Q: The target is a NUDIX domain protein from Chloracidobacterium.

Target sequence: MGIHLQSGWSVSSQGGADLQRYTVSIEFTRQAAQVLQPWDAGYQPTGGDDVQAAVLVPLFFKQGIPHLLLTKRASHLRRHRGEVAFPGGRRDPQDISPVMTALREAQEEIGLPAEQVLVLGLLETFATHTGFRITPVVGVIPYPMEFRLDDRETEALIEVPLPVIARTEAREVRQFIVNHRLRNVYFFHHADRDPIWGASGYIVQQFLDVVYPLVIADLAGEAVF

Starting binder: MMRIRYLVIVTYKKGKKKGLFFRSKIVNLPKDTDVIEYLQEILDKYQKKYGEKAKIRVEGFEI

Predicted starting complex, target first:
């Protein structure tokens, strides 16, 4: 008895319709699409003054080990000096969806070709206390890749092994009172590098909760339902 | 019929800069459709529009 699975499909002008370049199964891409918001979800109209933004959450597999790709902000910048963050930025007027924002900003900041990203879907949009509404866009990229960094904004790429930051001892939770509300702030420690925290830490936590179980199941050859 | 949601991503040269085109659509297709071939036809359409040097990905999921 054969099992017919709903599957994702991808074709590219640079090569076949082959998910093996991305080290994920068809079943993983299907399951990811079911737990993420659709990648064609557009920006919602703003009712307030929040700045709309998007980031790319790039998943890749280095020698079979799942990683996220982050950047270290250039140390000469006045704001966010040395911060570890996902590639991304503010919505431009032509961006009709968070995917377009995330892909455009990643291409500008690290030279990641937009057509090389296998987009899976969106994590939930969240507001920061600094006036941003951020939509994380989850995508898979092939490994290895060559990147071209914009030296004015980006000092380095940070490859973060997911098994390391998924460990209990890698996560530190601090509680802050912001706007009269108690908020948990996650700090993820990886080697002796600057921690991933703030908006980036929140995104890592969402990824670990929503997507990472599917990654682990796919590596083990198990279907998650 | 099956329902497919697909995403088109085009990277093309726009003067000194690279342009990005993005399109998402939902279509209903007969159940016996070769979806890879269907998406390749969509890619070929955008390849003609943006030229031979444009780089394109078309990605789809059944919904």
């Amino acid at each position: 008895m054969g099992i017919h699975l709903q599957s994702g499909w991808s074709v590219s002008s640079q090569g076949g319709a082959d998910l093996q370049r991305y080290t994920v199964s068809i079943e993983f891409t299907r399951q990811a699409a079911q737990v993420l918001q659709p990648w064609d979800a557009g920006y919602q109209p703003t009712g307030g003054d929040d700045v709309q933004a998007a980031v790319l959450v790039p998943l890749f597999f280095k020698q079979g080990i799942p990683h996220l790709l982050l950047t270290k902000r250039a140390s000469h910048l006045r704001r966010h000096r040395g911060e570890v963050a996902f590639p991304g930025g503010r919505r431009d007027p032509q961006d009709i969806s968070p995917v377009m924002t995330a892909l455009r900003e990643a291409q500008e900041e690290i030279g990641l070709p937009a057509e090389q990203v296998l987009v899976l879907g969106l994590l939930e949009t969240f507001a920061t206390h600094t006036g941003f509404r951020i939509t994380p866009v989850v995508g898979v990229i092939p490994y290895p890749m060559e990147f071209r960094l914009d030296d004015r904004e980006t000092e380095a790429l940070i490859e973060v092994p997911l098994p390391v930051i998924a460990r209990t001892e890698a996560r530190e939770v601090r509680q802050f009172i912001v706007n009269h509300r108690l908020r948990n702030v996650y700090f993820f420690h990886h080697a002796d590098r600057d921690p991933i925290w703030g908006a980036s830490g929140y995104i890592v936590q969402q990824f670990l909760d929503v997507v990472y179980p599917l990654v682990i199941a796919d590596l083990a050859g198990e279907a998650v339902f | 019929m099956m329902r497919i949601r697909y995403l088109v991503i085009v990277t093309y040269k726009k003067g000194k800069k690279k342009g990005l085109f993005f399109r998402s659509k939902i279509v209903n297709l007969p159940k016996d459709t070769d979806v890879i071939e269907y998406l390749q036809e969509i890619l070929d359409k955008y390849q003609k529009k943006y030229g031979e040097k444009a780089k394109i990905r078309v990605e789809g999921f059944e919904i």

A: Both the target–binder structures and the binding outcomes drawn from them are computed predictions, not measurements.

Q: The first round is L7K. In the binder's first strand, L7 rests against the target's W39 and V119. What does lysine do?

A: The variant is predicted to bind far more weakly, and has no reliable placement on the target. A charge probably sits poorly between those hydrophobic side chains. The starting design remains the incumbent, the best so far.

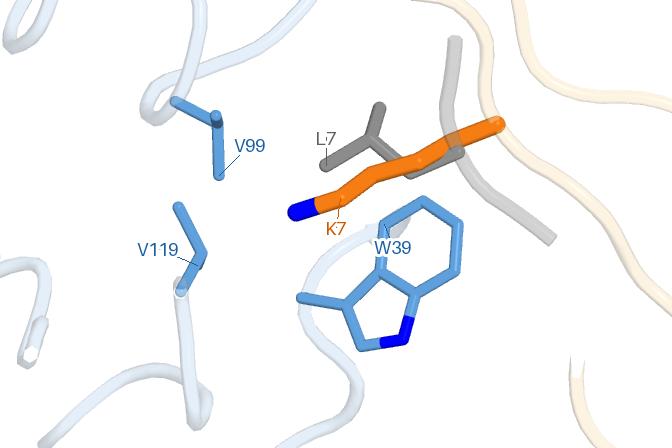
L7K beside target W39, V99 and V119, with the old side chain gray, the new one orange and target residues blue. Only one of the repeated predictions is pictured each time, with dashes for its possible hydrogen bonds; the discussion ignores those that don't recur across predictions.

Q: In the third strand, binder R57 hydrogen-bonds to target S10, Y22 and the backbone of E115. How does R57W fare?

A: The modelled interaction gets weaker, and the pose is uncertain. Tryptophan likely cannot reproduce the spread of hydrogen bonds that arginine donates. R57 stays.

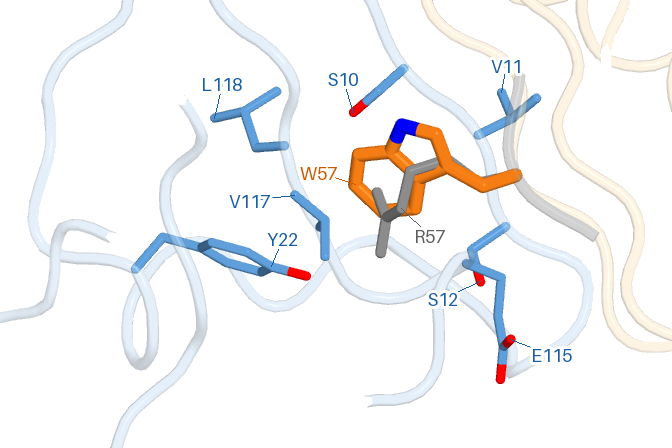
R57W with target S10, Y22, E115 and L118.

Q: What about T11L? The binder's T11, in the first strand, hydrogen-bonds to target E115.

A: It is predicted to diminish binding and is dropped. No dependable pose emerges, but leucine may simply be too large here.

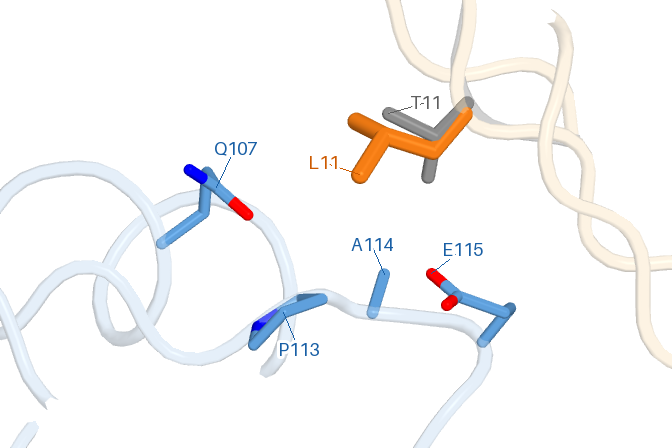
T11L near target Q107, A114 and E115.

Q: F22R changes a second-strand ring that lies on target I96, S97, V99 and M100. What follows?

A: The mutation is predicted to destabilize the complex greatly, so F22 stays. Arginine's contacts are unresolved; presumably this largely nonpolar patch suits an aromatic ring better than a charge.

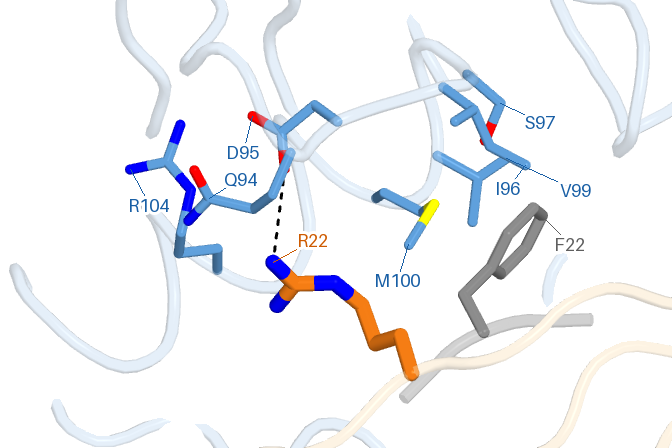
F22R alongside target I96, S97, V99 and M100.

Q: In the same strand, S24 hydrogen-bonds to target D40. And with S24K?

A: That design is predicted to bind more weakly and is set aside. Lysine bonds to the backbone of D40 without forming a salt bridge. Binder F22 gains target L103, but binder R5, L7 and I9 lose target P38, V119 and L103 respectively, suggesting that the longer side chain shifts the sheet.

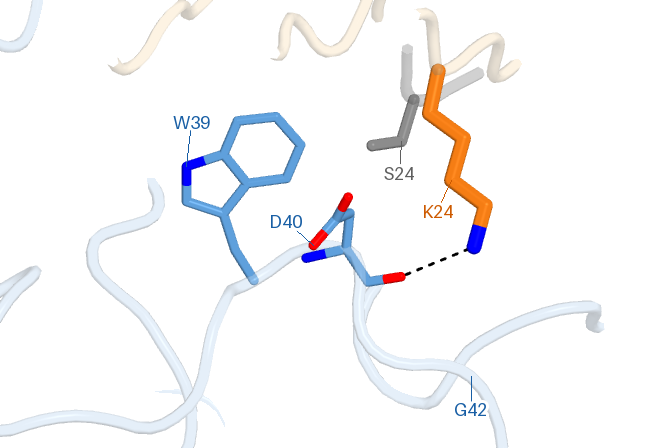
S24K next to target W39, D40 and G42.

Q: K55, in the binder's third strand, leans on target E115. What comes of K55Y?

A: The modelled interaction gets much weaker, with no trustworthy pose. Lysine's positive charge may matter beside the glutamate, although the starting model shows no salt bridge there. K55 is retained.

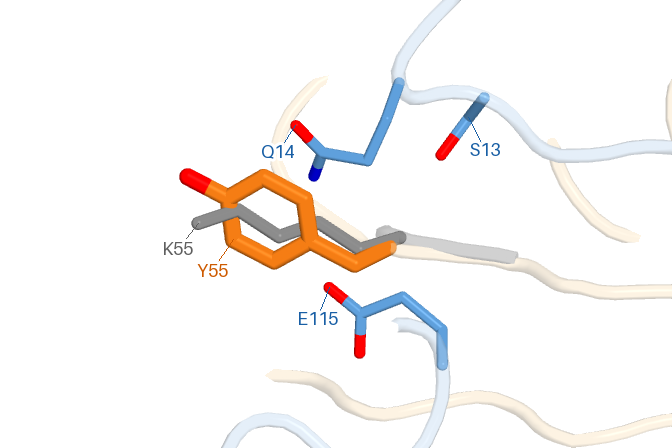
K55Y with target S13, Q14 and E115.

Q: The binder's loop residue A54 only grazes target S13. Does A54V matter?

A: It is predicted to diminish binding, so alanine stays. The variant's placement is uncertain, and so marginal a starting contact does not explain the loss.

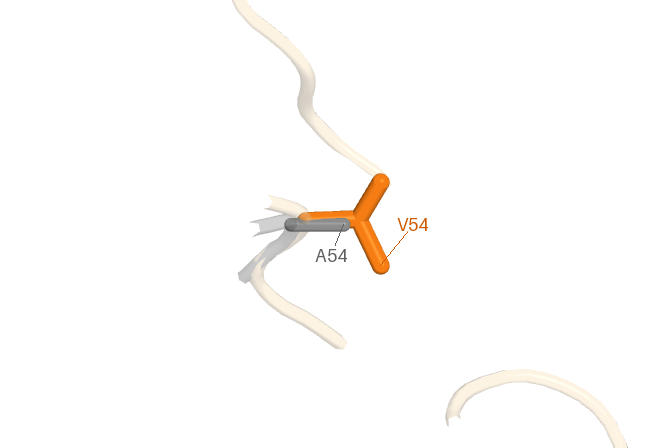
A54V, with no target residue close enough to be drawn.

Q: R5, in the binder's first strand, touches target P38 and W39 and forms a salt bridge with D40. What does R5G do?

A: Predicted binding is weaker, and the incumbent stands. Glycine only brushes W39, while binder L7, L20 and F22 each lose some contact. Removing the salt bridge and arginine's packing probably loosens this face of the sheet.

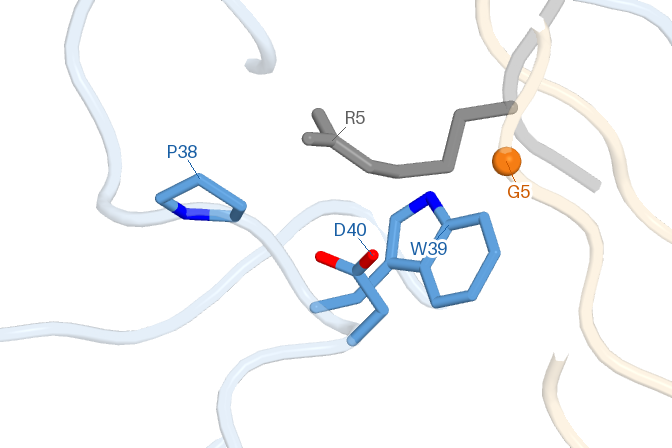
R5G beside target P38, W39 and D40.

Q: In the binder's helix, L43 sits against target V11, S12 and S13. How does L43I compare?

A: The modelled interaction is essentially unchanged, and leucine is kept. Isoleucine meets the same residues, with some contacts gained and lost elsewhere. Either hydrophobic shape seems to fit.

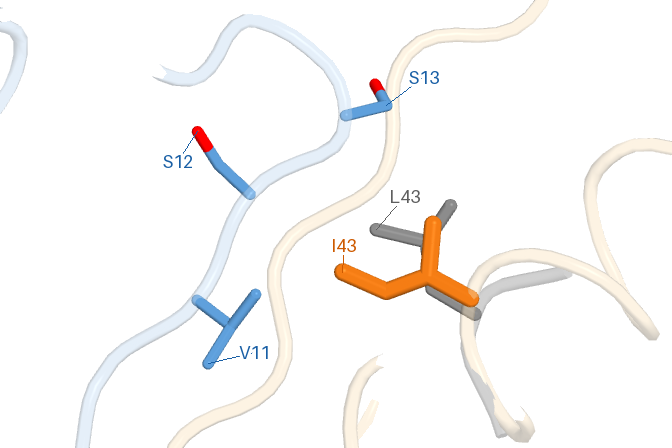
L43I against target V11, S12 and S13.

Q: Back at binder R57, with its hydrogen bonds to target S10, Y22 and E115, what about R57F?

A: Phenylalanine is predicted to destabilize the complex and is not adopted. The pose is unreliable, but this ring cannot donate hydrogen bonds, a plausible cause.

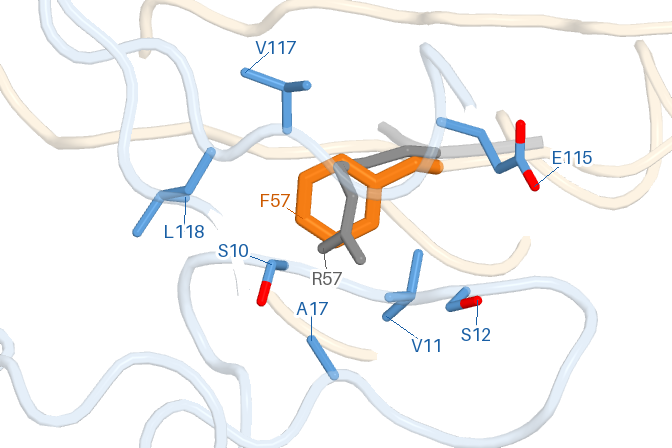
R57F near target S10, S12, E115 and L118.

Q: T11V replaces the binder threonine that hydrogen-bonds to target E115. What happens?

A: This variant is predicted to bind more tightly and becomes the incumbent. Valine nestles against target A114 and E115. Elsewhere, binder S24 gains a hydrogen bond to target W39, and binder E59 now touches target S10 and W39. Valine keeps threonine's compact, branched shape, so it probably adds nonpolar packing without leucine's bulk.

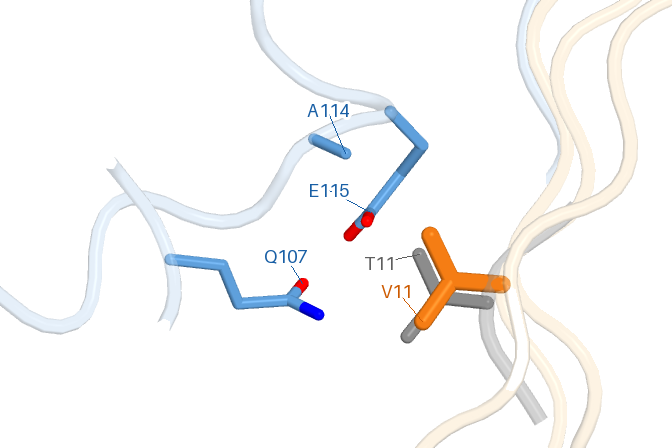
T11V with target Q107, A114 and E115.

Q: With the binder's V11 now against target A114 and E115, what does V11M do?

A: It is predicted to diminish binding sharply, leaving no credible pose. Taken with leucine, methionine suggests that this site has little room for longer side chains. Valine carries forward.

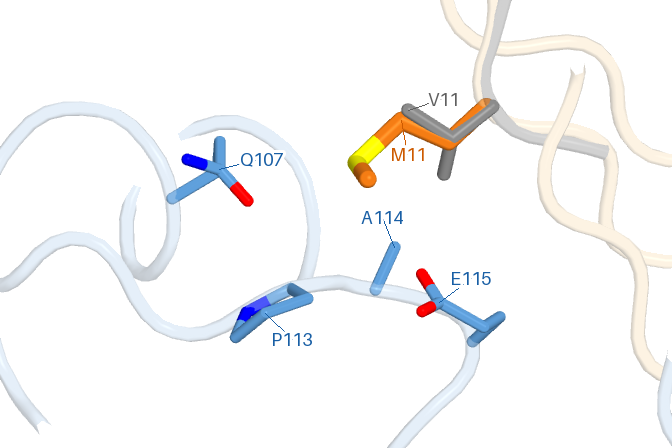
V11M beside target Q107, P113, A114 and E115.

Q: Binder G60, in the third strand, pairs backbone to backbone with target W9. How does G60W turn out?

A: The modelled interaction gets weaker, so glycine stays. Tryptophan reaches target L5, Q6, S7 and W9 and bonds to the W9 backbone, but the backbone pairing moves to target G8. Binder I4 and V35 also lose W9. The added bulk seems to buy new contacts by disturbing the existing fit.

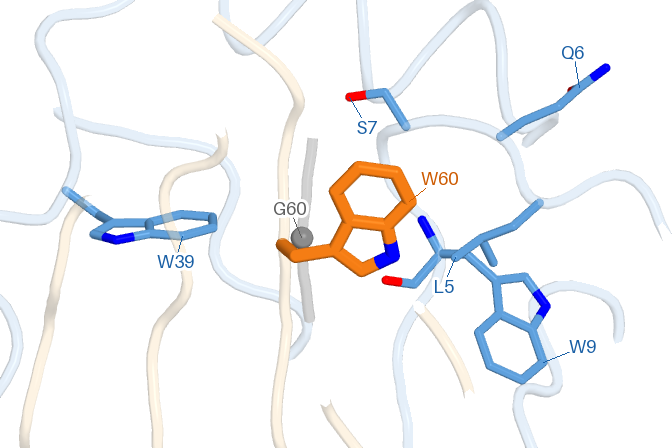
G60W among target L5, Q6, S7, W9 and W39.

Q: Its neighbour E59 contacts target S10, W39, L118 and V119, and hydrogen-bonds to the V119 backbone. What about E59Q?

A: The mutation is predicted to boost binding, making T11V+E59Q the incumbent. Glutamine keeps the same partners, and binder E62 loses target S7, so contacts alone do not explain the gain. A neutral amide may be easier than a carboxylate to bury in these largely hydrophobic surroundings.

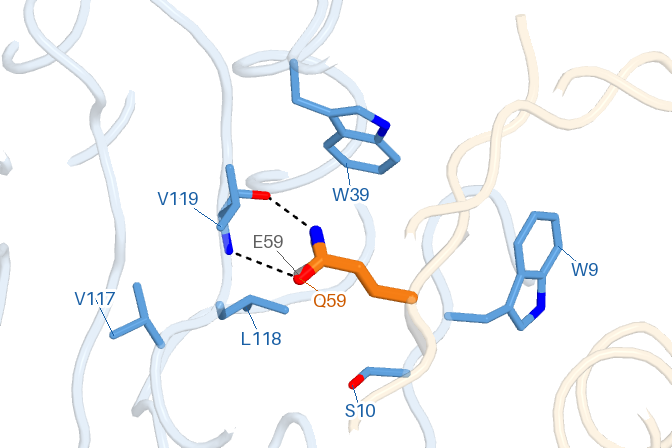
E59Q with target S10, W39, L118 and V119.

Q: In this incumbent, R57 keeps its hydrogen bonds, forms a salt bridge with target D18 and lies near the like-charged target R21. What does R57W do in this round?

A: The design is predicted to bind far more weakly and cannot be placed with confidence. Losing the polar network likely outweighs any relief from repulsion by R21. Arginine remains.

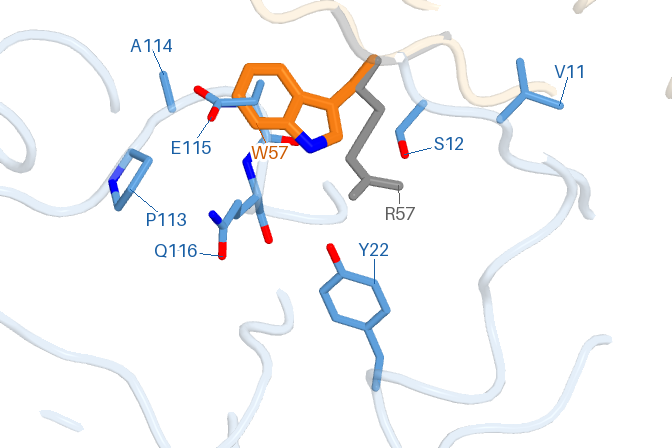
R57W laid onto the earlier design's pose, near target S12, Y22 and E115.

Q: F61, in the binder's third strand, touches target G8, T29, A33, W39 and L120. What is the effect of F61R?

A: It is predicted to stabilize the complex and joins the incumbent. Arginine still lies against A33 and W39, and adds hydrogen bonds to the backbone of target V119 and L120. Binder L20, R57 and V58 gain packing, while Q59 loses some. Arginine's aliphatic stem probably stands in for the ring as its tip satisfies backbone carbonyls.

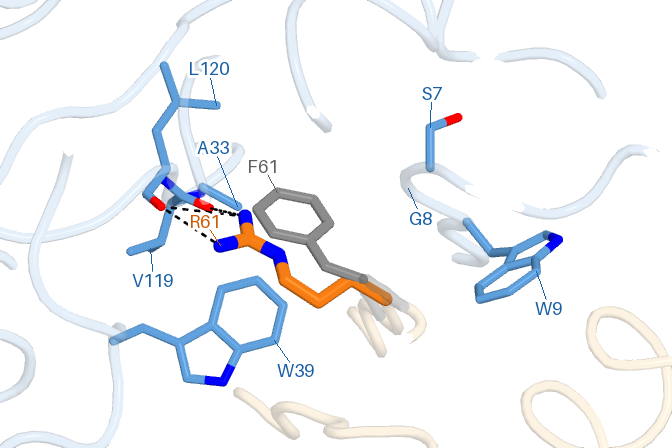
F61R beside target A33, W39, V119 and L120.

Q: I9V trims a first-strand residue that rests on target L103 and A114. Does that change anything?

A: Predicted binding is about the same, so I9 stays. Valine reaches the same residues, suggesting that isoleucine's extra carbon contributes little.

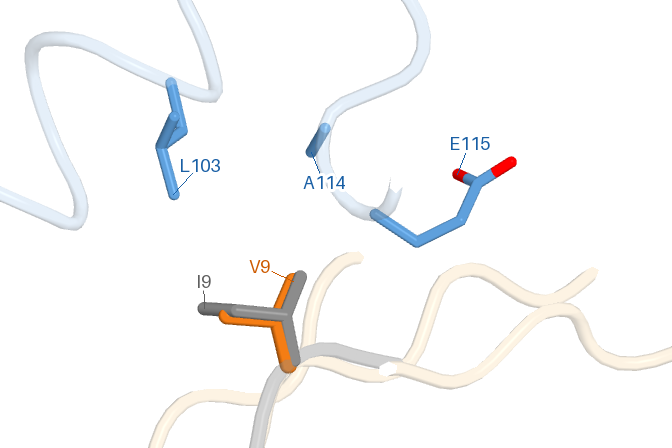
I9V near target L103, A114 and E115.

Q: Which design comes out best overall?

A: T11V+E59Q+F61R is predicted to bind far more tightly than the starting binder, with a confidently modelled interface.

Final binder: MMRIRYLVIVVYKKGKKKGLFFRSKIVNLPKDTDVIEYLQEILDKYQKKYGEKAKIRVQGREI

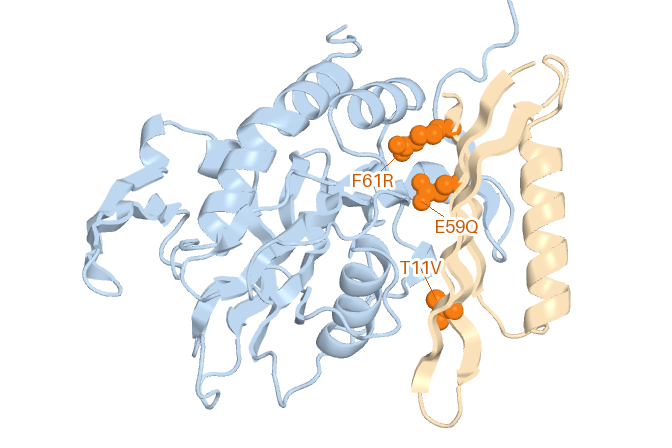
The whole final complex, with the target pale blue, the binder pale orange and the side chains of T11V+E59Q+F61R as orange spheres.

Q: What does this target want from a binder?

A: The predictions favor a strand whose backbone, at binder I56, V58 and G60, pairs with target S13, V11 and W9. Around it they favor hydrophobic cover: binder L7 on target W39 and V119, and binder F22 on the patch around target V99 and M100. Binder positions 9 and 43 tolerate the similar aliphatic residues tried, while position 11 does best with compact valine.

Among the binder's polar residues, the models prefer R5 and a small S24 beside target D40, K55 beside target E115, and R57 reaching target S10, D18 and Y22. Neutral glutamine at 59 and arginine at 61 suit the target backbone around V119, combining packing with hydrogen bonds.

The predictions argue against positive charges at binder positions 7, 22 and 24, aromatic rings at 55 and 57, extra bulk at 11, 54 and 60, and stripping away the side chain at 5.